Designing an antibody against the PTB domain of human Docking protein 1

The site considered here, on the IRS-type PTB domain of human Docking protein 1, posed a problem of mixed chemistry. Leucines and prolines lay among arginines, glutamates and exposed backbone groups. Covering nonpolar surface generally favors association, but a charged or polar group that loses its water needs a partner in return. An antibody Fv had to meet both demands on one surface.

Target sequence: EGSQFWVTVQRTEAAERCGLHGSYVLRVEAERLTLLTVGAQSQILEPLLSWPYTLLRRYGRDKVMFSFEAGRRCPSGPGTFTFQTAQGNDIFQAVETAIHRQKAQGKAG

Starting Fv: VH: QVQLVQSGAEVKKPGASVKVSCKAFGYDFTSRLIHWVRQAPGQGLEWVGWISPRTGDTNYAQKFQGRVTMTRDTSISTAYMELSRLRSDDTAVYYCARRLTDINGFAIWGQGTMVTVSS VL: DIQMTQSPSSVSASVGDRVTIACRASESIVDSLNWYQQRPGKAPQLLIYAASNLHSGVPSRFSGSGSGTDFTLTINSLQPEDFATYYCQQNLVLPFTFGGGTKLEIK

In silico complex, binder last:
Amino acid sequence: EGSQFWVTVQRTEAAERCGLHGSYVLRVEAERLTLLTVGAQSQILEPLLSWPYTLLRRYGRDKVMFSFEAGRRCPSGPGTFTFQTAQGNDIFQAVETAIHRQKAQGKAG
Amino acid sequence: QVQLVQSGAEVKKPGASVKVSCKAFGYDFTSRLIHWVRQAPGQGLEWVGWISPRTGDTNYAQKFQGRVTMTRDTSISTAYMELSRLRSDDTAVYYCARRLTDINGFAIWGQGTMVTVSS
Amino acid sequence: DIQMTQSPSSVSASVGDRVTIACRASESIVDSLNWYQQRPGKAPQLLIYAASNLHSGVPSRFSGSGSGTDFTLTINSLQPEDFATYYCQQNLVLPFTFGGGTKLEIK
Repeated sequence: EGSQFWVTVQRTEAAERCGLHGSYVLRVEAERLTLLTVGAQSQILEPLLSWPYTLLRRYGRDKVMFSFEAGRRCPSGPGTFTFQTAQGNDIFQAVETAIHRQKAQGKAG
Repeated sequence: QVQLVQSGAEVKKPGASVKVSCKAFGYDFTSRLIHWVRQAPGQGLEWVGWISPRTGDTNYAQKFQGRVTMTRDTSISTAYMELSRLRSDDTAVYYCARRLTDINGFAIWGQGTMVTVSS
Repeated sequence: DIQMTQSPSSVSASVGDRVTIACRASESIVDSLNWYQQRPGKAPQLLIYAASNLHSGVPSRFSGSGSGTDFTLTINSLQPEDFATYYCQQNLVLPFTFGGGTKLEIK
């Protein structure tokens, strides 16, 4: 359903509010970012939180992280979610591509 | 076993306030948000807001802004919802609810607290 | 706010029937739709999450489908315990919003 990346949640007030700590999978879906948890023996990824691109205020990356700021209407509530990863550029490009495709579909309809 | 247990029914006059409690059992109370949902008699469901038990942060539906206050006491694993300046159309069953870690819907509900507002 | 519209508001059916309940969102909610069953005097119970996933312990005669704005709950081979009110709910955007409900009654 989209590119998936192993990430580690960096401590922020927003992450603490949501009880997030440790490692997760971040999936770049067509209309949203989804954070998934992985069971100890499971091959099944289970969604935990989602952020529609239309509700993100900003997002960015560097060599060691990917980060976004959620708006107030996100189910998680507002604030910054930062993920430690060596694949920050890959995640950023995947998000840029998904947003571009979403805008193209809306204009075409 | 994960369970949410709510305080008993309340009868109030217009203009008063009510405070409903929701005690959590069987899990780390601070691990997930507590949501509040209400249902007027014979009517559908309406989301009121949520509270983070870990941080105390809240998020309220705009309809309730200025009248609802959600708090919690982590020492007794209890969330509270207080609704002020009560009106007759606030008569409803008030539920607390949470989702499971692995599931995106409300899988765990309290039993509900009937709040009746009448003169 | 995203409005959720359910239809029909009520339905009469017999044990063994197939029943379909529709839910429409005022704008795309992707697959962020849940279905609940509520029996009289009881709290709602989760049936289906993310449009089509059966919650643990829910009988396989229940199924959900749809994405975007149009969603369907189907009950195959209706049983006596299925007579209840059913609600859809979106959880993509705050405030979370529910459909008006569909009351399923025994014929």

All structures and effects on binding were computed, and none was tested by experiment. The prefixes H: and L: mark the antibody's heavy and light chains, and residues without a prefix belong to the target. Numbering is sequential along each chain and follows no antibody scheme.

In the starting model, CDR-H2 surrounded target R17, which formed a salt bridge with H:D57. CDR-H3 lay beside E46 and the strand residue L48, CDR-L1 met E31 and R32, and CDR-L3 covered P52, L55 and the loop from R73 to P75. Each variant was made from, and compared with, the best design so far, called the reference.

Variant 1 combined L:S28R in CDR-L1 with L:V93Y and L:F96I in CDR-L3. The serine had grazed target E31, the valine had touched L55 and R73, and the phenylalanine had rested on P75. Computed binding went down, and the starting design remained the reference. L:R28 formed a salt bridge with E31 and L:Y93 added contact with P52, but L:I96 had no lasting partner, and CDR-H2 lost hydrogen bonds to the target backbone. Aromatic rings fit well against proline, so uncovering P75 may have outweighed the gains, although that change was not tested alone.

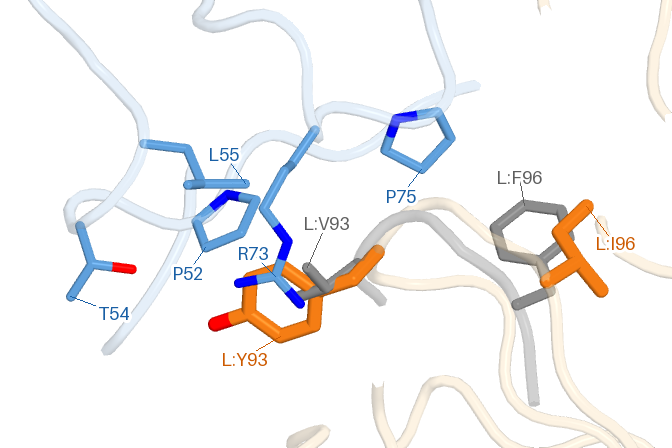
L:V93Y and L:F96I are shown near target P52, L55, R73 and P75, with old side chains gray, new ones orange and target residues blue. Throughout, dashed lines are the polar contacts of just the one model drawn; the description keeps to bonds found in a majority of the models.

Variant 2 made the change H:R32K in CDR-H1, where the arginine had only brushed target C18, G19 and L48. It scored slightly above the reference and replaced it. The lysine made no steady contact, and H:S52 lost its hydrogen bond to the R17 backbone, so the contacts did not explain the small gain.

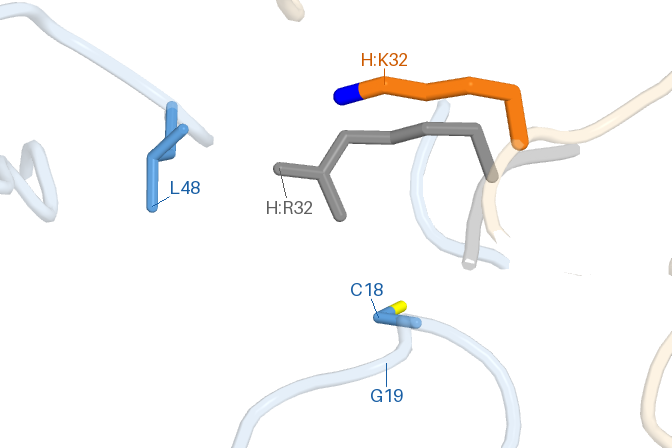
H:R32K is shown with target C18, G19 and L48.

Variant 3 brought together H:L33F in CDR-H1, H:D102F in CDR-H3 and L:L92F in CDR-L3. H:L33 had scarcely reached target P75, H:D102 had grazed L48, and L:L92 had lain against P52. The set was predicted to be advantageous and became the reference. H:F33 met R17 and S76, while L:F92 stayed on P52. H:F102 settled against C18 and L49 and hydrogen bonded to L48, backbone to backbone, and its neighbor H:I103 gained contact with L48 and L49. Replacing a carboxylate, which is costly to strip of water, plausibly let the loop lie along this nonpolar strand, but the credit could not be divided among the changes.

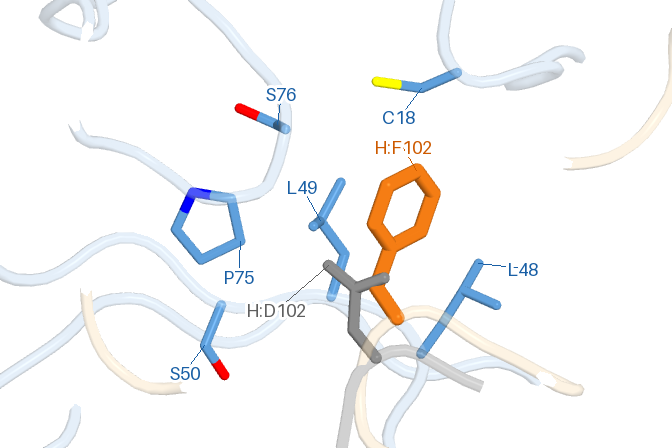
H:D102F is shown with target C18, L48, L49 and P75.

Variant 4 lengthened a CDR-H2 amide with H:N59Q. The asparagine had hydrogen bonded to the backbone of target R72. Computed binding held level, and the change was not kept. Glutamine made the same bond, suggesting that either length could serve.

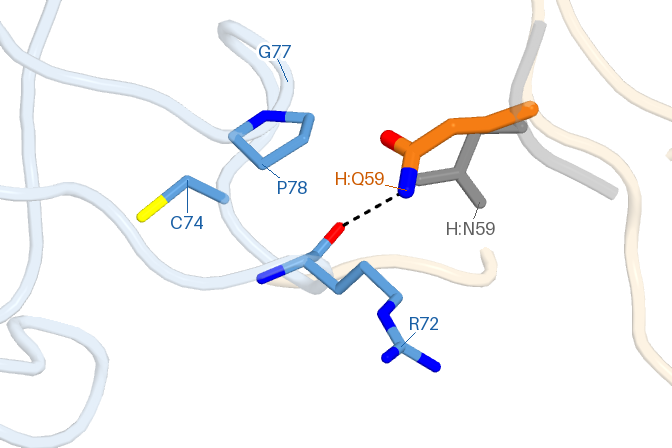
H:N59Q is shown with target R72, C74, G77 and P78.

Variant 5 introduced H:R99A in CDR-H3. The arginine had bonded to the target L48 backbone in the starting design, but in the reference it only skimmed P75. Computed binding went up, and this variant became the reference. Alanine had no steady contact itself, yet H:F33 reached C18, and H:W50 and H:S52 regained hydrogen bonds to the backbones of P75 and R17, while H:R54 lost its bond to E16. Removing a bulky, charged side chain with no good partner probably let the surrounding loops sit better.

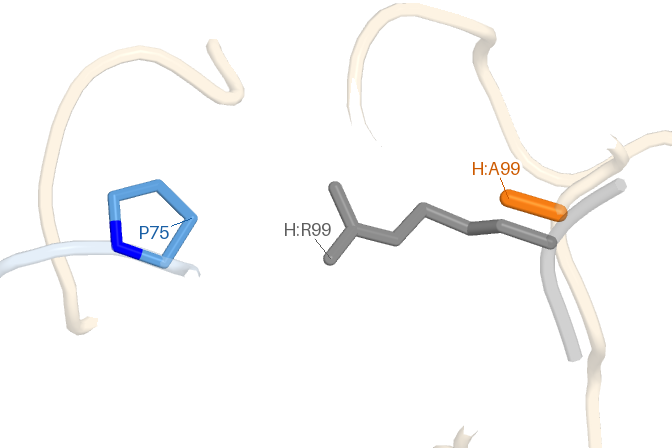
H:R99A is shown with target P75.

Variant 6 combined H:F102Y, L:D31N and L:N53T. H:F102 had touched target C18, L49 and P75 and bonded to the L48 backbone, L:D31 had formed a salt bridge with R32, and L:N53 in CDR-L2 had lacked a steady partner. The set was predicted to be tolerated, without gain, and the reference stood. Tyrosine added a hydrogen bond to the C18 backbone, L:N31 held R32 by a hydrogen bond in place of the salt bridge, and L:T53 stayed out of contact. Small gains and losses may have cancelled.

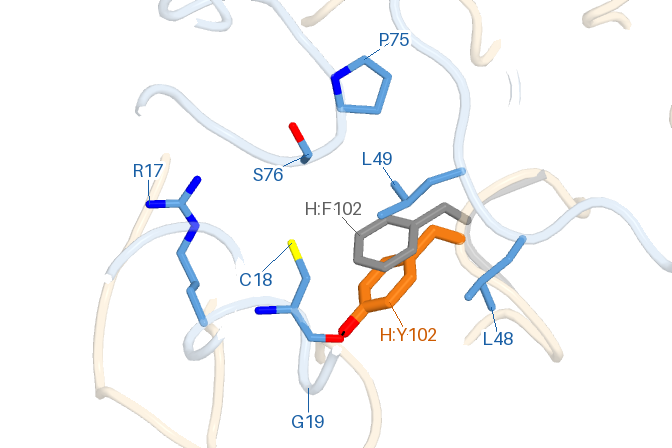
H:F102Y is shown with target C18, L48, L49 and P75.

Variant 7 carried L:N91M, at a CDR-L3 position on the fringe of target P75. It scored level with the reference and was set aside. Methionine engaged P75 no more firmly, and CDR-H3 traded some contacts for others, so the added nonpolar surface apparently found little to cover.

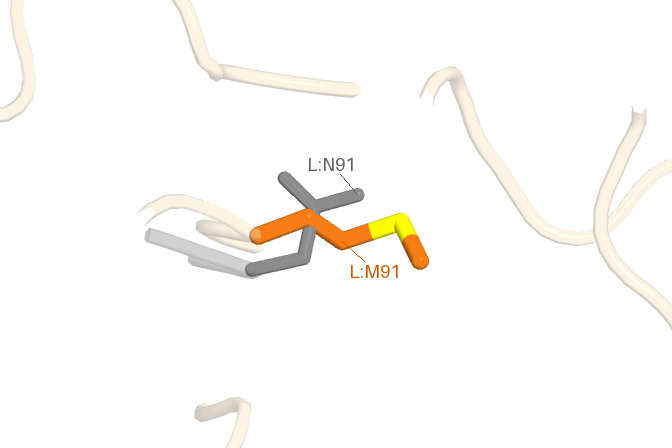
L:N91M is shown with no target residue near enough to draw.

Variant 8 used L:F92I to replace the ring lying on target P52. This was expected neither to help nor to hurt, and phenylalanine was retained. Isoleucine covered the same proline, suggesting that this contact did not require an aromatic side chain.

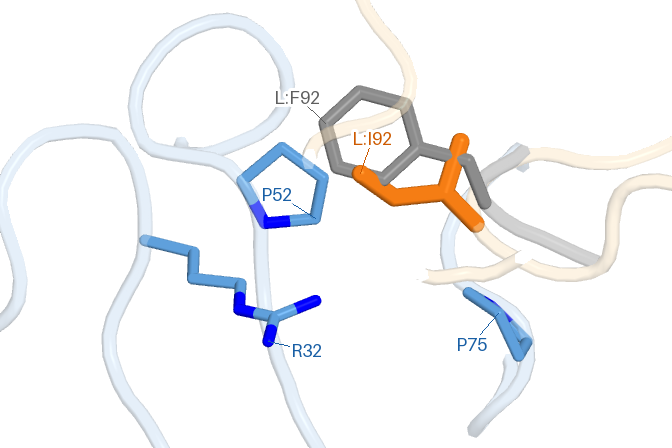
L:F92I is shown with target R32, P52 and P75.

Variant 9 made the change H:F102L, removing the ring that sat among target C18, L49 and P75. Computed binding barely moved, and the reference stayed. Leucine kept C18 and L49, while H:I103 took up P75, although the backbone bonds from both residues to L48 were lost. A smaller nonpolar side chain seemed sufficient.

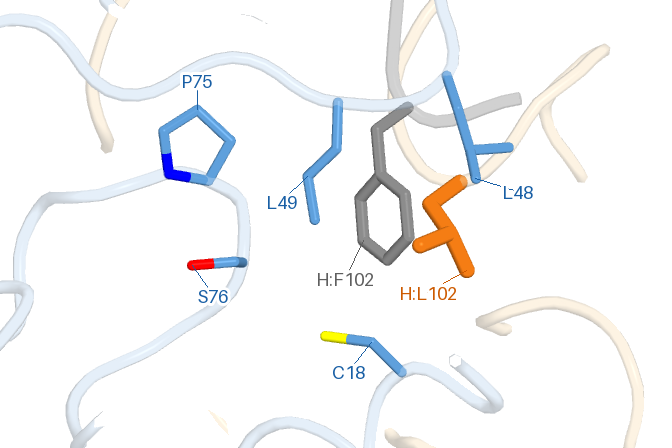
H:F102L is shown with target C18, L48, L49 and P75.

Variant 10 put a positive charge at the same position with H:F102R, again replacing the ring against target C18, L49 and P75. It scored about the same as the reference and was not adopted. Arginine touched L49 and hydrogen bonded to the backbones of C18 and G19, and H:T101 took over bonding to the L48 backbone. The arginine's hydrocarbon stem probably stood in for part of the ring while its tip found polar partners.

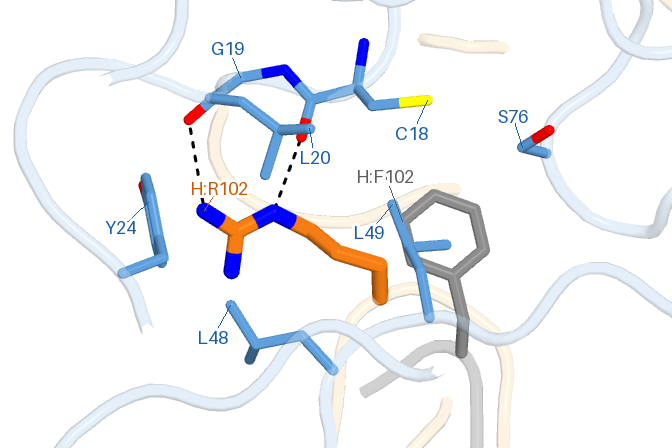
H:F102R is shown with target C18, G19, L48 and L49.

Variant 11 enlarged the ring on target P52 with L:F92W. Predicted affinity was essentially unchanged, so the reference remained. Tryptophan reached E31 and R32 as well as P52, but L:S28 lost its bond to E31, L:V30 its contact with R32, and H:I103 its backbone bond to L48. The larger ring appeared mainly to redistribute contacts.

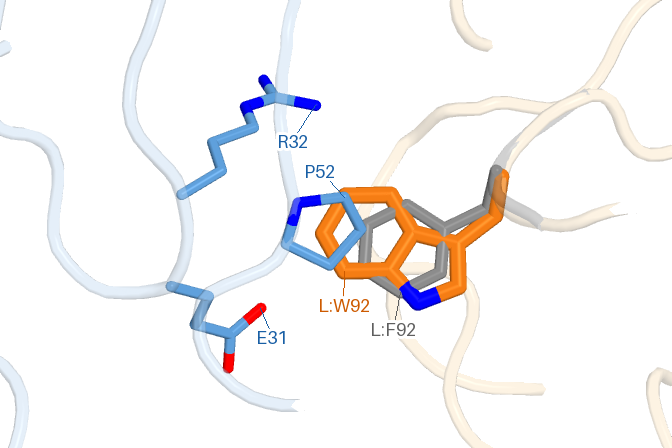
L:F92W is shown with target E31, R32 and P52.

Variant 12 restored starting residues through H:K32R, H:A99R and H:F102D. The lysine and alanine had made no steady contact, whereas the phenylalanine had engaged target C18, L49, P75 and the L48 backbone. The combination was predicted to be damaging and was dropped. H:R32 found no partner, H:R99 merely brushed L48 and L49, and H:D102 lay against the like charge of E46. H:T101 and H:I103 also lost contacts with the strand. Charge repulsion and a poorer fit of CDR-H3 were likely causes, but the aspartate's share was uncertain, since the other changes each undid an earlier gain.

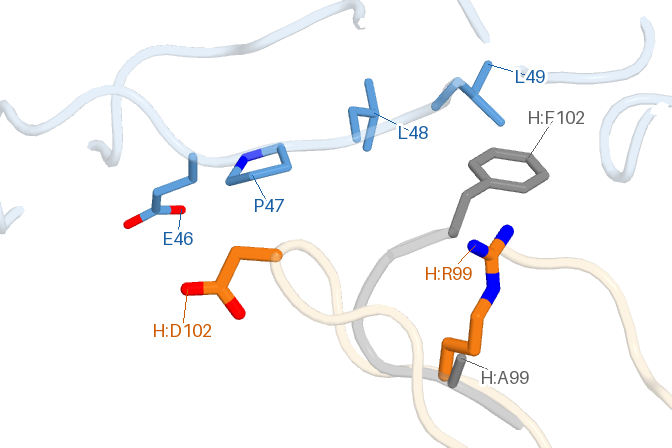
H:F102D and H:A99R are shown with target E46, P47, L48 and L49, with the old binder laid onto the new pose.

Variant 13 introduced H:T55W in CDR-H2, where threonine had leaned on the target helix at E16 and R17. The change was predicted to be neutral and was not carried forward. Tryptophan touched the same residues, while H:W50 lost its contact with R17 and its bond to P75. The extra bulk seemed to find no new surface to use.

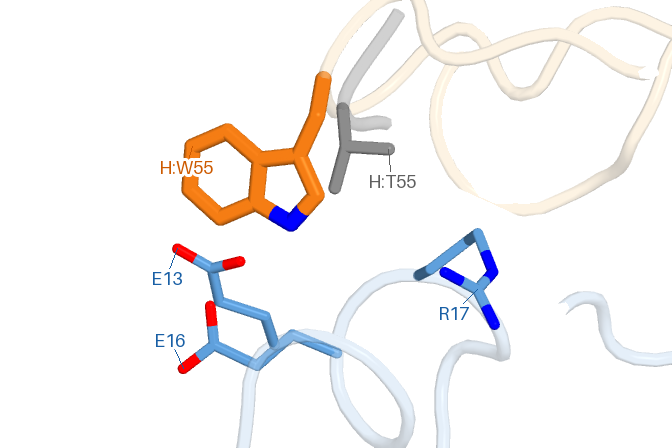
H:T55W is shown with target E13, E16 and R17.

Variant 14 made the change L:V93F, where valine had contacted target L55. It scored alongside the reference, which was kept. Phenylalanine added P52, but heavy-chain contacts with E16 and L48 were lost, possibly offsetting it. This tolerance of a ring hinted that L:V93Y had not been the main trouble in variant 1.

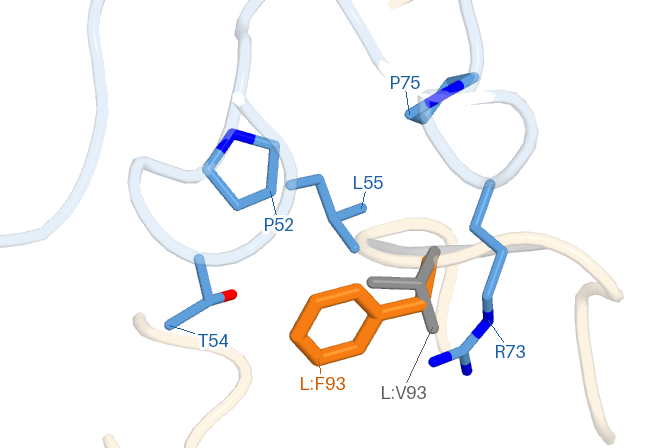
L:V93F is shown with target P52, T54, L55 and R73.

Variant 15 carried H:F102Y alone, adding a hydroxyl to the ring beside target C18, L49 and P75. Computed binding stayed about the same, and phenylalanine remained. Tyrosine again bonded to the C18 backbone and kept the backbone pairing with L48. The new bond may only have repaid the cost of taking the hydroxyl out of water. Read with variant 6, this suggested that L:D31N and L:N53T together had cost little.

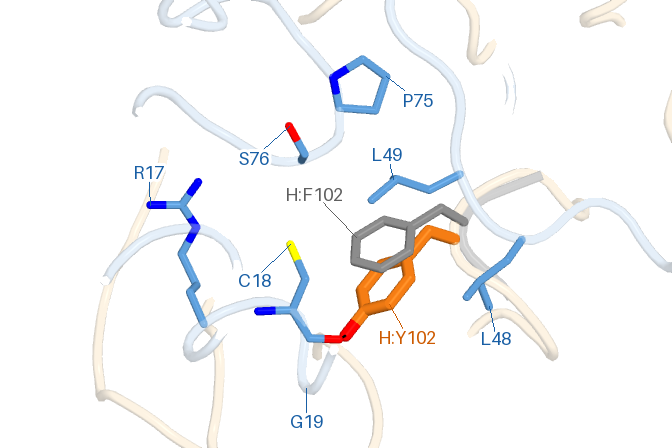
H:F102Y is shown with target C18, G19, L48 and L49.

Variant 16 introduced H:L100N at a CDR-H3 position with no lasting target contact. It was expected neither to enhance nor to reduce affinity, and the reference stood. Asparagine also lacked a partner, which probably explained the indifference. New hydrogen bonds from H:N59, H:Y60 and H:Q65 to target R72 brought no evident benefit.

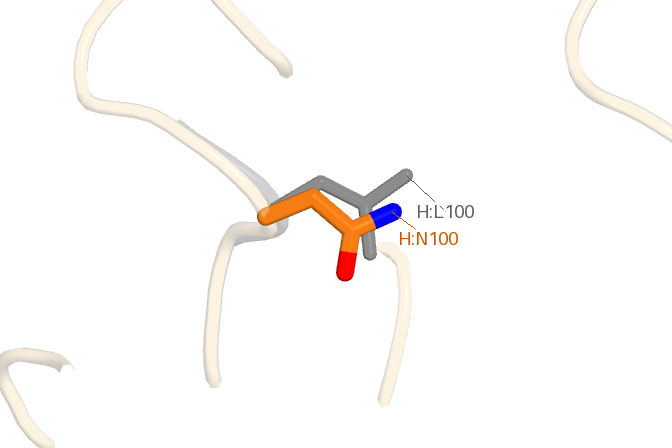
H:L100N is shown without target residues, none being close enough to draw.

Variant 17 replaced the threonine against target E16 and R17 through H:T55Q. The change was predicted to be tolerated but offered no advantage, and it was not kept. Glutamine stayed on R17 and hydrogen bonded to the E13 backbone, while H:W50 lost the same contacts as in variant 13. Both larger residues at this position appeared to exchange one set of interactions for another.

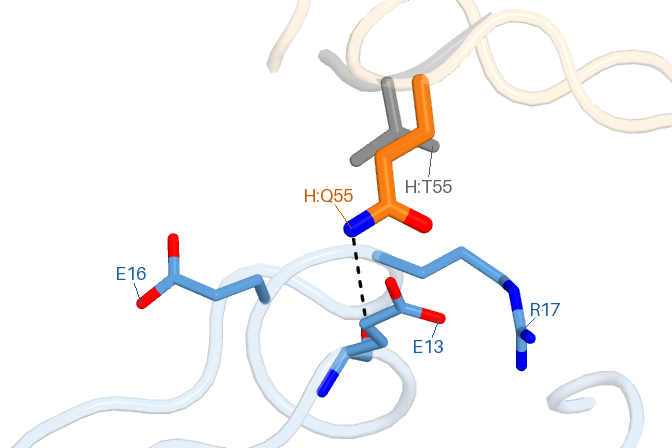
H:T55Q is shown with target E13, E16 and R17.

The best design overall was variant 5, which carried H:R32K, H:L33F, H:R99A, H:D102F and L:L92F. It scored far above the starting design in computed binding, and its interface was predicted with confidence.

Final Fv: VH: QVQLVQSGAEVKKPGASVKVSCKAFGYDFTSKFIHWVRQAPGQGLEWVGWISPRTGDTNYAQKFQGRVTMTRDTSISTAYMELSRLRSDDTAVYYCARALTFINGFAIWGQGTMVTVSS VL: DIQMTQSPSSVSASVGDRVTIACRASESIVDSLNWYQQRPGKAPQLLIYAASNLHSGVPSRFSGSGSGTDFTLTINSLQPEDFATYYCQQNFVLPFTFGGGTKLEIK

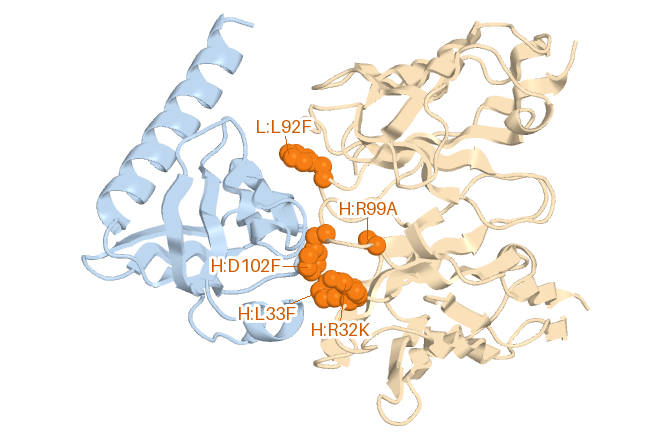
The final complex is shown with the target pale blue, the antibody pale orange and the side chains that differ from the start as orange spheres.

Taken together, the predictions favored a CDR-H3 that laid H:T101, H:F102 and H:I103 along target P47 to L49. Position H:99 did better with a small alanine than with arginine. Position H:102 accepted phenylalanine, tyrosine, leucine or arginine about equally, all side chains with enough hydrocarbon to lie against L49. Around target R17, the favored design placed the rings of H:F33 and H:W50 and the opposite charge of H:D57. On the light chain, it offered polar CDR-L1 residues to E31 and R32, a sizable nonpolar residue at L:92 to P52, a nonpolar one at L:93 to L55, and L:L94 and L:F96 to P75. Several of these contacts were never varied, so their importance rested on the model alone.

The predictions argued against a poorly partnered arginine at H:99 and, less certainly because those changes came in groups, against aspartate at H:102 near target E46 and the loss of the ring at L:96. Once the nonpolar patches were covered, neither extra bulk nor extra hydrogen bonds raised computed binding in the variants tried.